Engineer: The target is an alpha-galactosidase from Actinomycetes: MLDRHPDLILENCGSGAMRSDAAMLRVLQMQSTSDQQDPLLYPMIAVGALAHILPEQAGNWAYPQPDMTDEMVVFTECTGLAGRLYQAGVLSGMDDHGLDLVADAVRVHKETRHELARSTPRFPTGLPSWDDAWTTVAFDVADSPDTYVIAWRQAHAEREVDLALPHLGASGAVIEQVYPAAGVGAAWSAARVAGGMRLDSGDAGAGAAGARMYRVRVS

The starting design is a 65-residue minibinder: SPLLRRIAEWYAPGTDLNVDADPGLDDDIDDDDMGEIRIIYDPDINELQIDVYYKDGSTRRYIVR

Where does it sit?

Analyst: Its first strand pairs with a target strand, binder Ile37 and Ile39 making backbone hydrogen bonds with target Gly89 and Gln87. Its helix lies against the target's helical surface from Ser92 to Lys110, and its Asp42, Asp44 and Glu47 form salt bridges with target arginines. All structures and binding outcomes here are computed predictions, not measurements.

Engineer: With the start as the reference, what do I39H and Y41R do?

Analyst: Binder Ile39 rests on target Gln87, while Tyr41 only grazes target Arg84, Tyr86, His109 and Lys110. The design scores below the reference. His39 keeps the strand pairing and reaches target Leu91, but the binder shifts, separating its Ile37 from Leu91 and its Asp44 from target Arg113. Either substitution could be responsible.

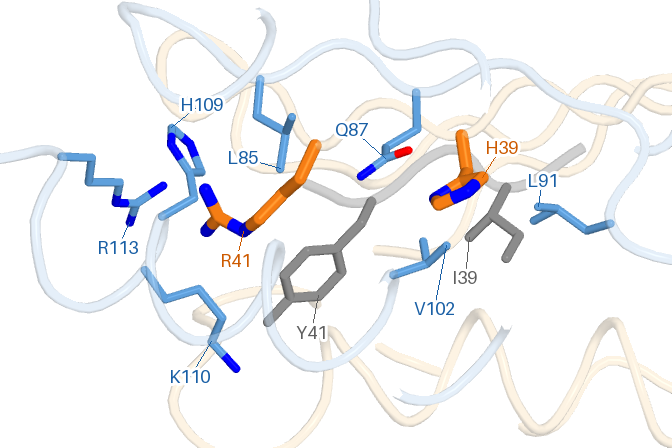
I39H and Y41R near target Gln87, Leu91 and Arg113, with old side chains gray, new ones orange and target residues blue. Throughout, dashed lines are the polar contacts of just the one model drawn; the text follows the consensus of the predictions, so the two can differ.

Engineer: What about R38K with Q49E?

Analyst: Binder Arg38 lies against target Trp61 and Ala88; Gln49 has no lasting contact. Predicted binding is essentially unchanged. Lys38 touches the same pair, suggesting that another long side chain can do the job. The reference stays.

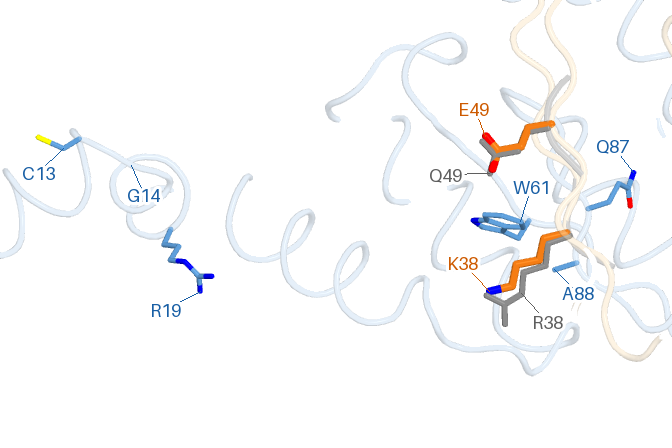
R38K and Q49E, with target Trp61 and Ala88.

Engineer: And Y11F with E36R?

Analyst: In the binder's helix, Tyr11 touches target Val106 and hydrogen-bonds through its backbone to Lys110. In its first strand, Glu36 meets target Gly89. Predicted binding is far weaker. Phe11 keeps both contacts, and Arg36 moves to target Ala88. The missing hydroxyl or the reversed charge might matter, but the contacts don't explain so large a drop.

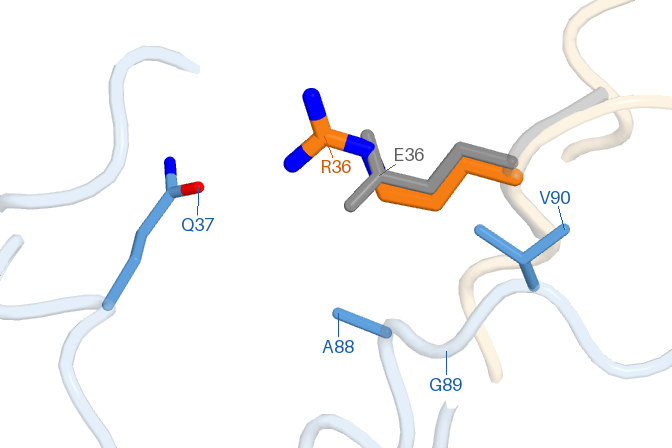
E36R beside target Ala88, Gly89 and Val90.

Engineer: How do Y41M and E47I fare?

Analyst: Binder Tyr41 only brushes the target, whereas Glu47, on the second strand, forms a salt bridge with target Arg19. This design scores below the reference. Met41 remains peripheral, Ile47 has no steady partner, and the binder moves, breaking its Asp44 bridge to target Arg113. Losing charge pairs is a plausible cause.

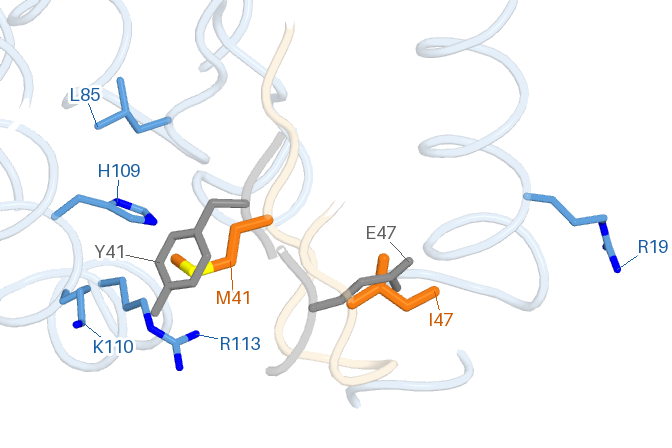
Y41M and E47I, with target Arg19, His109 and Arg113.

Engineer: What happens with I39V and Y53N?

Analyst: Binder Ile39 pairs with target Gln87, and Tyr53 has no stable target contact. Predicted binding is weaker. Val39 retains the Gln87 contacts and Asn53 adds none, yet the pose changes. The smaller side chains may support the binder's own fold less well.

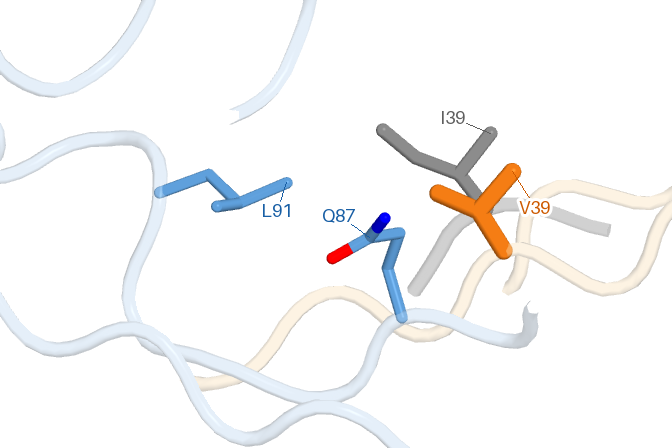
I39V beside target Gln87 and Leu91.

Engineer: Suppose the substitutions are R38Y and I40W.

Analyst: Binder Arg38 and Ile40 share target Trp61, and touch target Ala88 and Tyr86 respectively. The design scores level with the reference and is not carried forward. Both aromatics preserve that packing, and Trp40 adds a hydrogen bond to target Glu11. The patch seems to accommodate bulk without rewarding it.

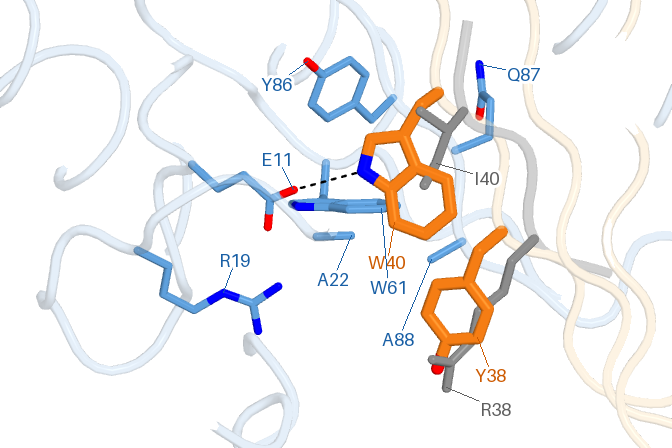
R38Y and I40W, with target Glu11, Trp61, Tyr86 and Ala88.

Engineer: What does Y62F do?

Analyst: Tyr62, on the binder's third strand, makes no regular target contact. Predicted binding is about the same, so the reference stands. Phe62 makes none either, and the hydroxyl appears dispensable.

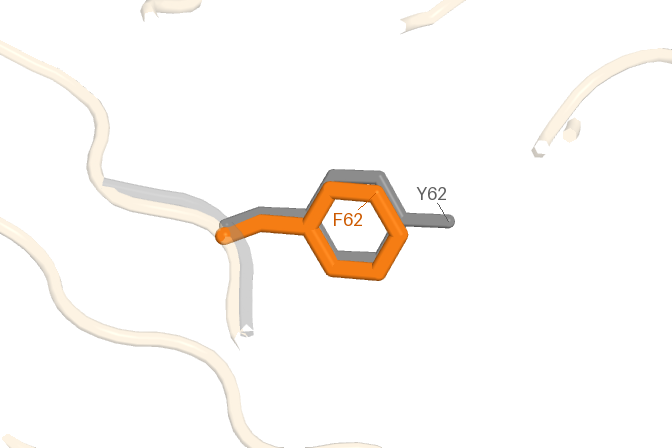
Y62F, with no target residue close enough to draw.

Engineer: And R60K?

Analyst: Binder Arg60, on that same strand, also lacks a steady target partner. The design scores alongside the reference. Lys60 keeps the charge and stays off the interface, which probably explains it.

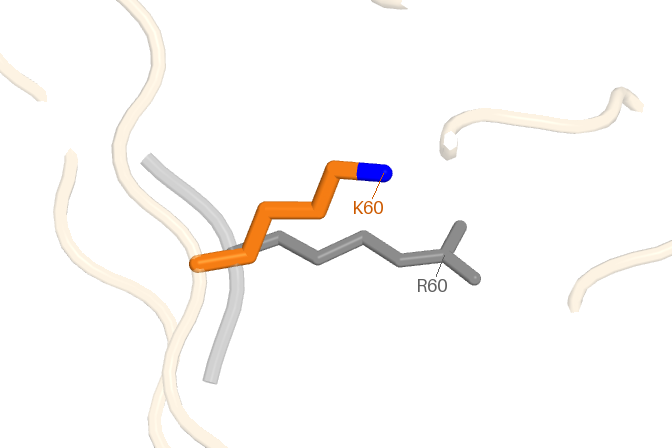
R60K, with no target residue within drawing range.

Engineer: How about E36R with I40L?

Analyst: Binder Glu36 touches target Gly89, and Ile40 sits against target Trp61 and Tyr86. Predicted binding is weaker. Arg36 again meets target Ala88 and Leu40 keeps both aromatic partners, while a shift brings binder Leu3 onto target Leu99. Two lower-scoring designs now share E36R, which makes it suspect, though neither isolates it.

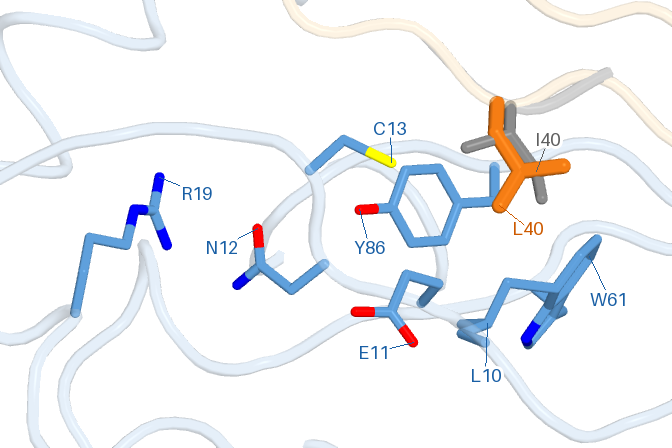
I40L beside target Trp61 and Tyr86.

Engineer: What comes of L3N?

Analyst: Leu3, early in the binder's helix, leans on target Ser92. The design scores far below the reference. Asn3 hydrogen-bonds to the Ser92 backbone and binder Ile7 reaches target Leu91, but binder Met34 loses its bond to Ser92 and Trp10 leaves target Val106. Leucine's nonpolar bulk probably seats the helix in a way the new hydrogen bond cannot.

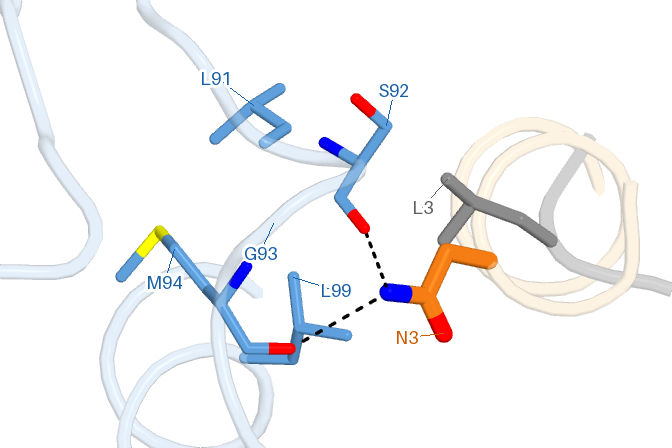
L3N among target Leu91, Ser92 and Leu99.

Engineer: What about W10G with Y11M?

Analyst: Binder Trp10 covers target Leu99, Val102, Ala103 and Val106. Tyr11 shares Val106, and both backbones bond to target Lys110. Predicted binding is far weaker, and the binder cannot be placed reliably. Glycine removes a large hydrophobic surface and tends to destabilize helices, a likely cause, although Y11M may contribute.

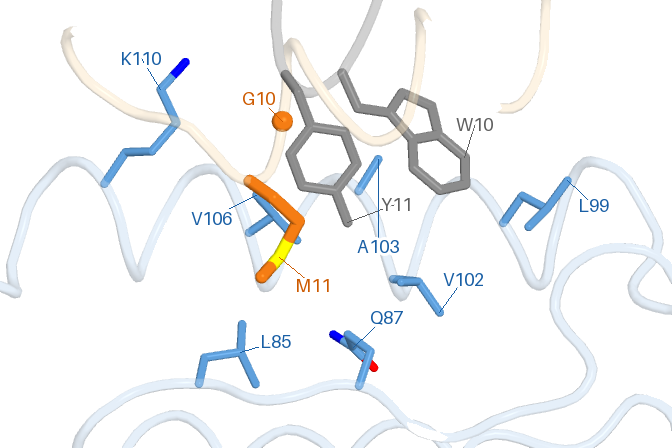
W10G and Y11M, with target Leu99, Val102, Ala103 and Val106.

Engineer: And R61Q?

Analyst: Binder Arg61, on the third strand, has no persistent target contact. Predicted binding holds steady. The pose moves, but Gln61 finds no partner either, so this charge seems unimportant to the interface.

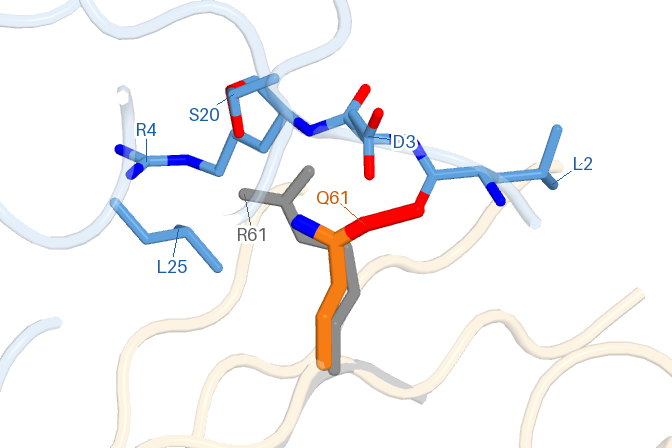
R61Q, with the old binder laid onto the new pose, near target Leu2, Asp3 and Arg4.

Engineer: What does G24S do?

Analyst: Gly24 lies in a binder loop without steady target contact. The design scores above the reference and replaces it. Ser24 also stays off the target, but binder Pro13 gains a backbone hydrogen bond to target Lys110, while Asp44 loses its bridge to target Arg113. The effect looks indirect, perhaps because serine restricts the loop's flexibility.

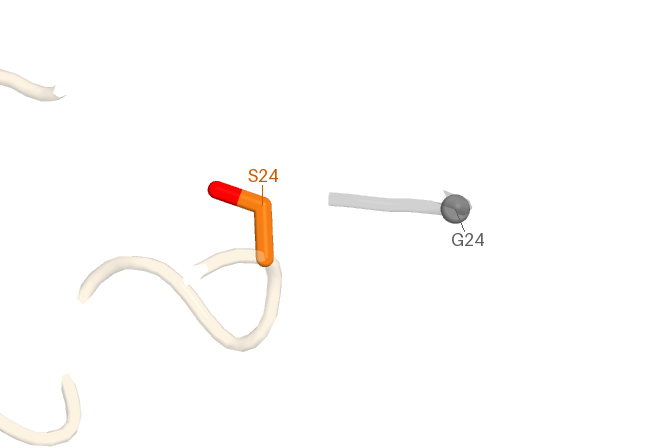
G24S, with the old binder laid onto the new pose and no target residue near enough to draw.

Engineer: On that background, how do P13E and Y62F fare?

Analyst: Binder Pro13, in a loop, has that backbone bond to target Lys110, and Tyr62 has no target partner. Predicted binding is stronger, and both substitutions join G24S in the reference. Glu13 keeps the bond and Phe62 remains uninvolved. Since Y62F alone is neutral in the starting design, P13E is the likelier contributor. A negative charge near Lys110 may help, though no salt bridge appears.

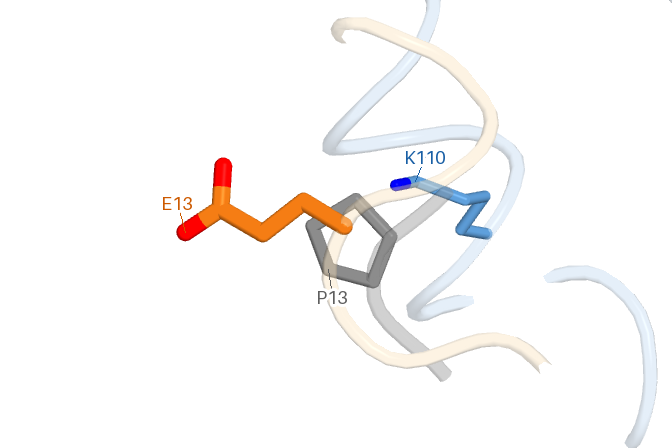
P13E beside target Lys110.

Engineer: What about E13Y with E36Y?

Analyst: Binder Glu13 bonds to target Lys110, and Glu36 now touches target Ala88 as well as Gly89. The design scores below the reference. The tyrosines keep all these contacts, so the explanation may lie in removing two negative charges or adding bulk.

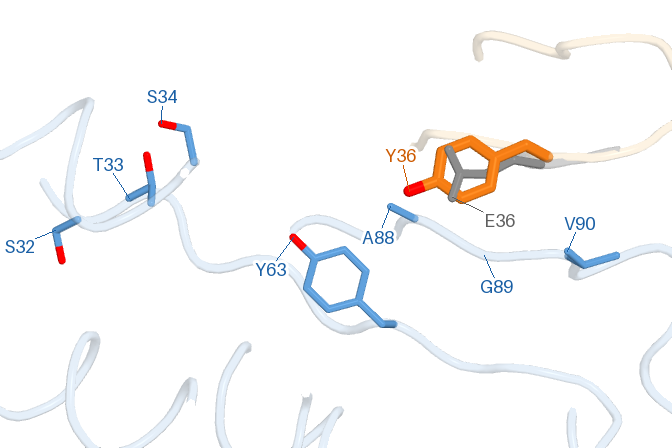
E36Y near target Tyr63, Ala88 and Gly89.

Engineer: And Y11H?

Analyst: Binder Tyr11 still engages target Val106 and Lys110. Predicted binding is much weaker. His11 holds neither contact, and the binder shifts. A smaller, more polar ring probably suits the valine surface poorly.

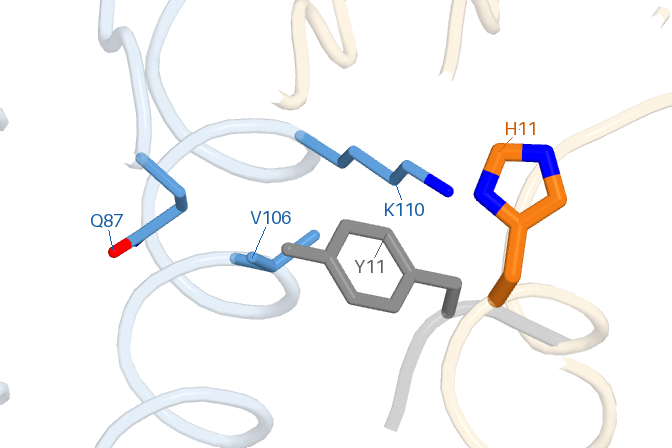
Y11H, with target Gln87, Val106 and Lys110.

Engineer: How does R6H turn out?

Analyst: Arg6, in the binder's helix, forms salt bridges with target Asp96 and Asp100 and lies on Leu99. The design scores about even with the reference, which stays. His6 retains none of those contacts. The bridges may bring little net benefit, as often happens when water competes for charged groups.

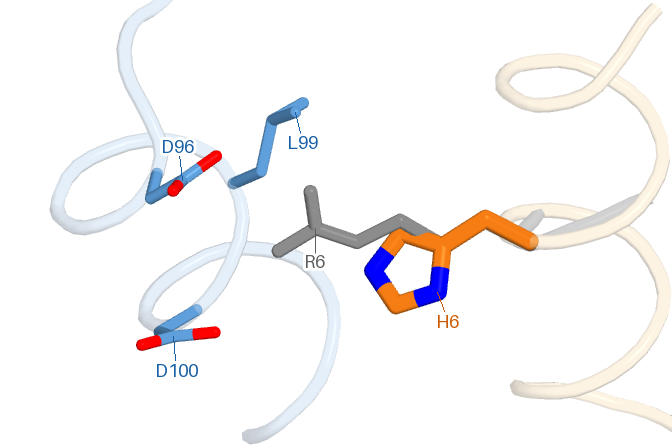
R6H, with target Asp96, Leu99 and Asp100.

Engineer: What happens with R38E and I39K?

Analyst: Binder Arg38 contacts target Trp61 and Ala88, while Ile39 pairs with target Gln87. This design scores far below the reference, and its placement is too uncertain to assign contacts. Burying lysine at the strand junction could be costly, as could the charge reversal next door.

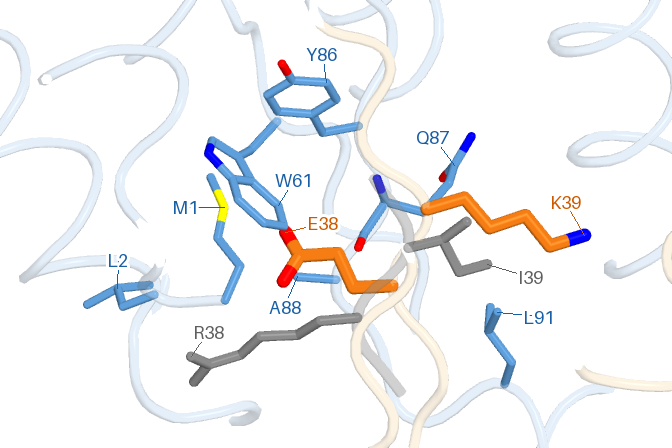
R38E and I39K, laid onto the earlier design's pose, near target Trp61, Gln87 and Ala88.

Engineer: Which design is best overall?

Analyst: The one carrying P13E, G24S and Y62F, which scores far above the start and has a confidently predicted interface: SPLLRRIAEWYAEGTDLNVDADPSLDDDIDDDDMGEIRIIYDPDINELQIDVYYKDGSTRRFIVR

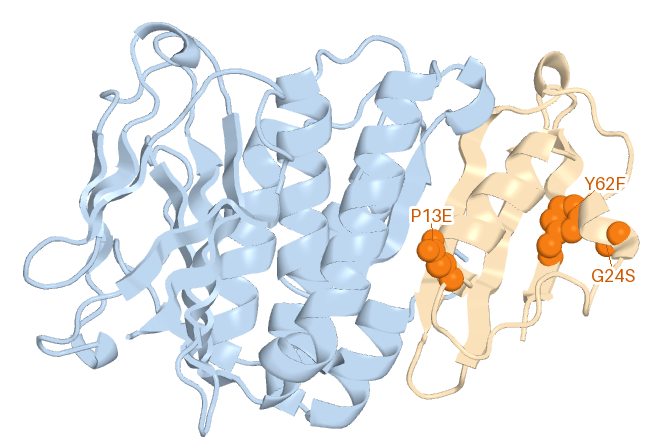
The whole final complex, with the target pale blue, the binder pale orange and side chains that differ from the start as orange spheres.

Engineer: So what does this target want from a binder?

Analyst: The predictions favor a paired strand beside a helix with a hydrophobic face. On the binder's helix, that means leucine at 3 against target Ser92, and large aromatics at 10 and 11 over the target surface from Leu99 to Val106. Single substitutions support Leu3 and Tyr11; the case for Trp10 rests on its contacts and a paired change.

On the binder's strand, they favor keeping Ile37 and Ile39 paired with target Gly89 and Gln87, with side chains at 38 and 40 that can lie against target Trp61. The best design also has glutamates at 13 and 36, serine at 24, and aspartates at 42 and 44 facing target Arg84. Binder positions 6 and 60 to 62 tolerate the substitutions tried.

The predictions argue against smaller, more polar residues at 3 or 11 and, less certainly because those changes come in pairs, against glycine at 10, replacing Ile39, or removing the acids at 13, 36 and 47.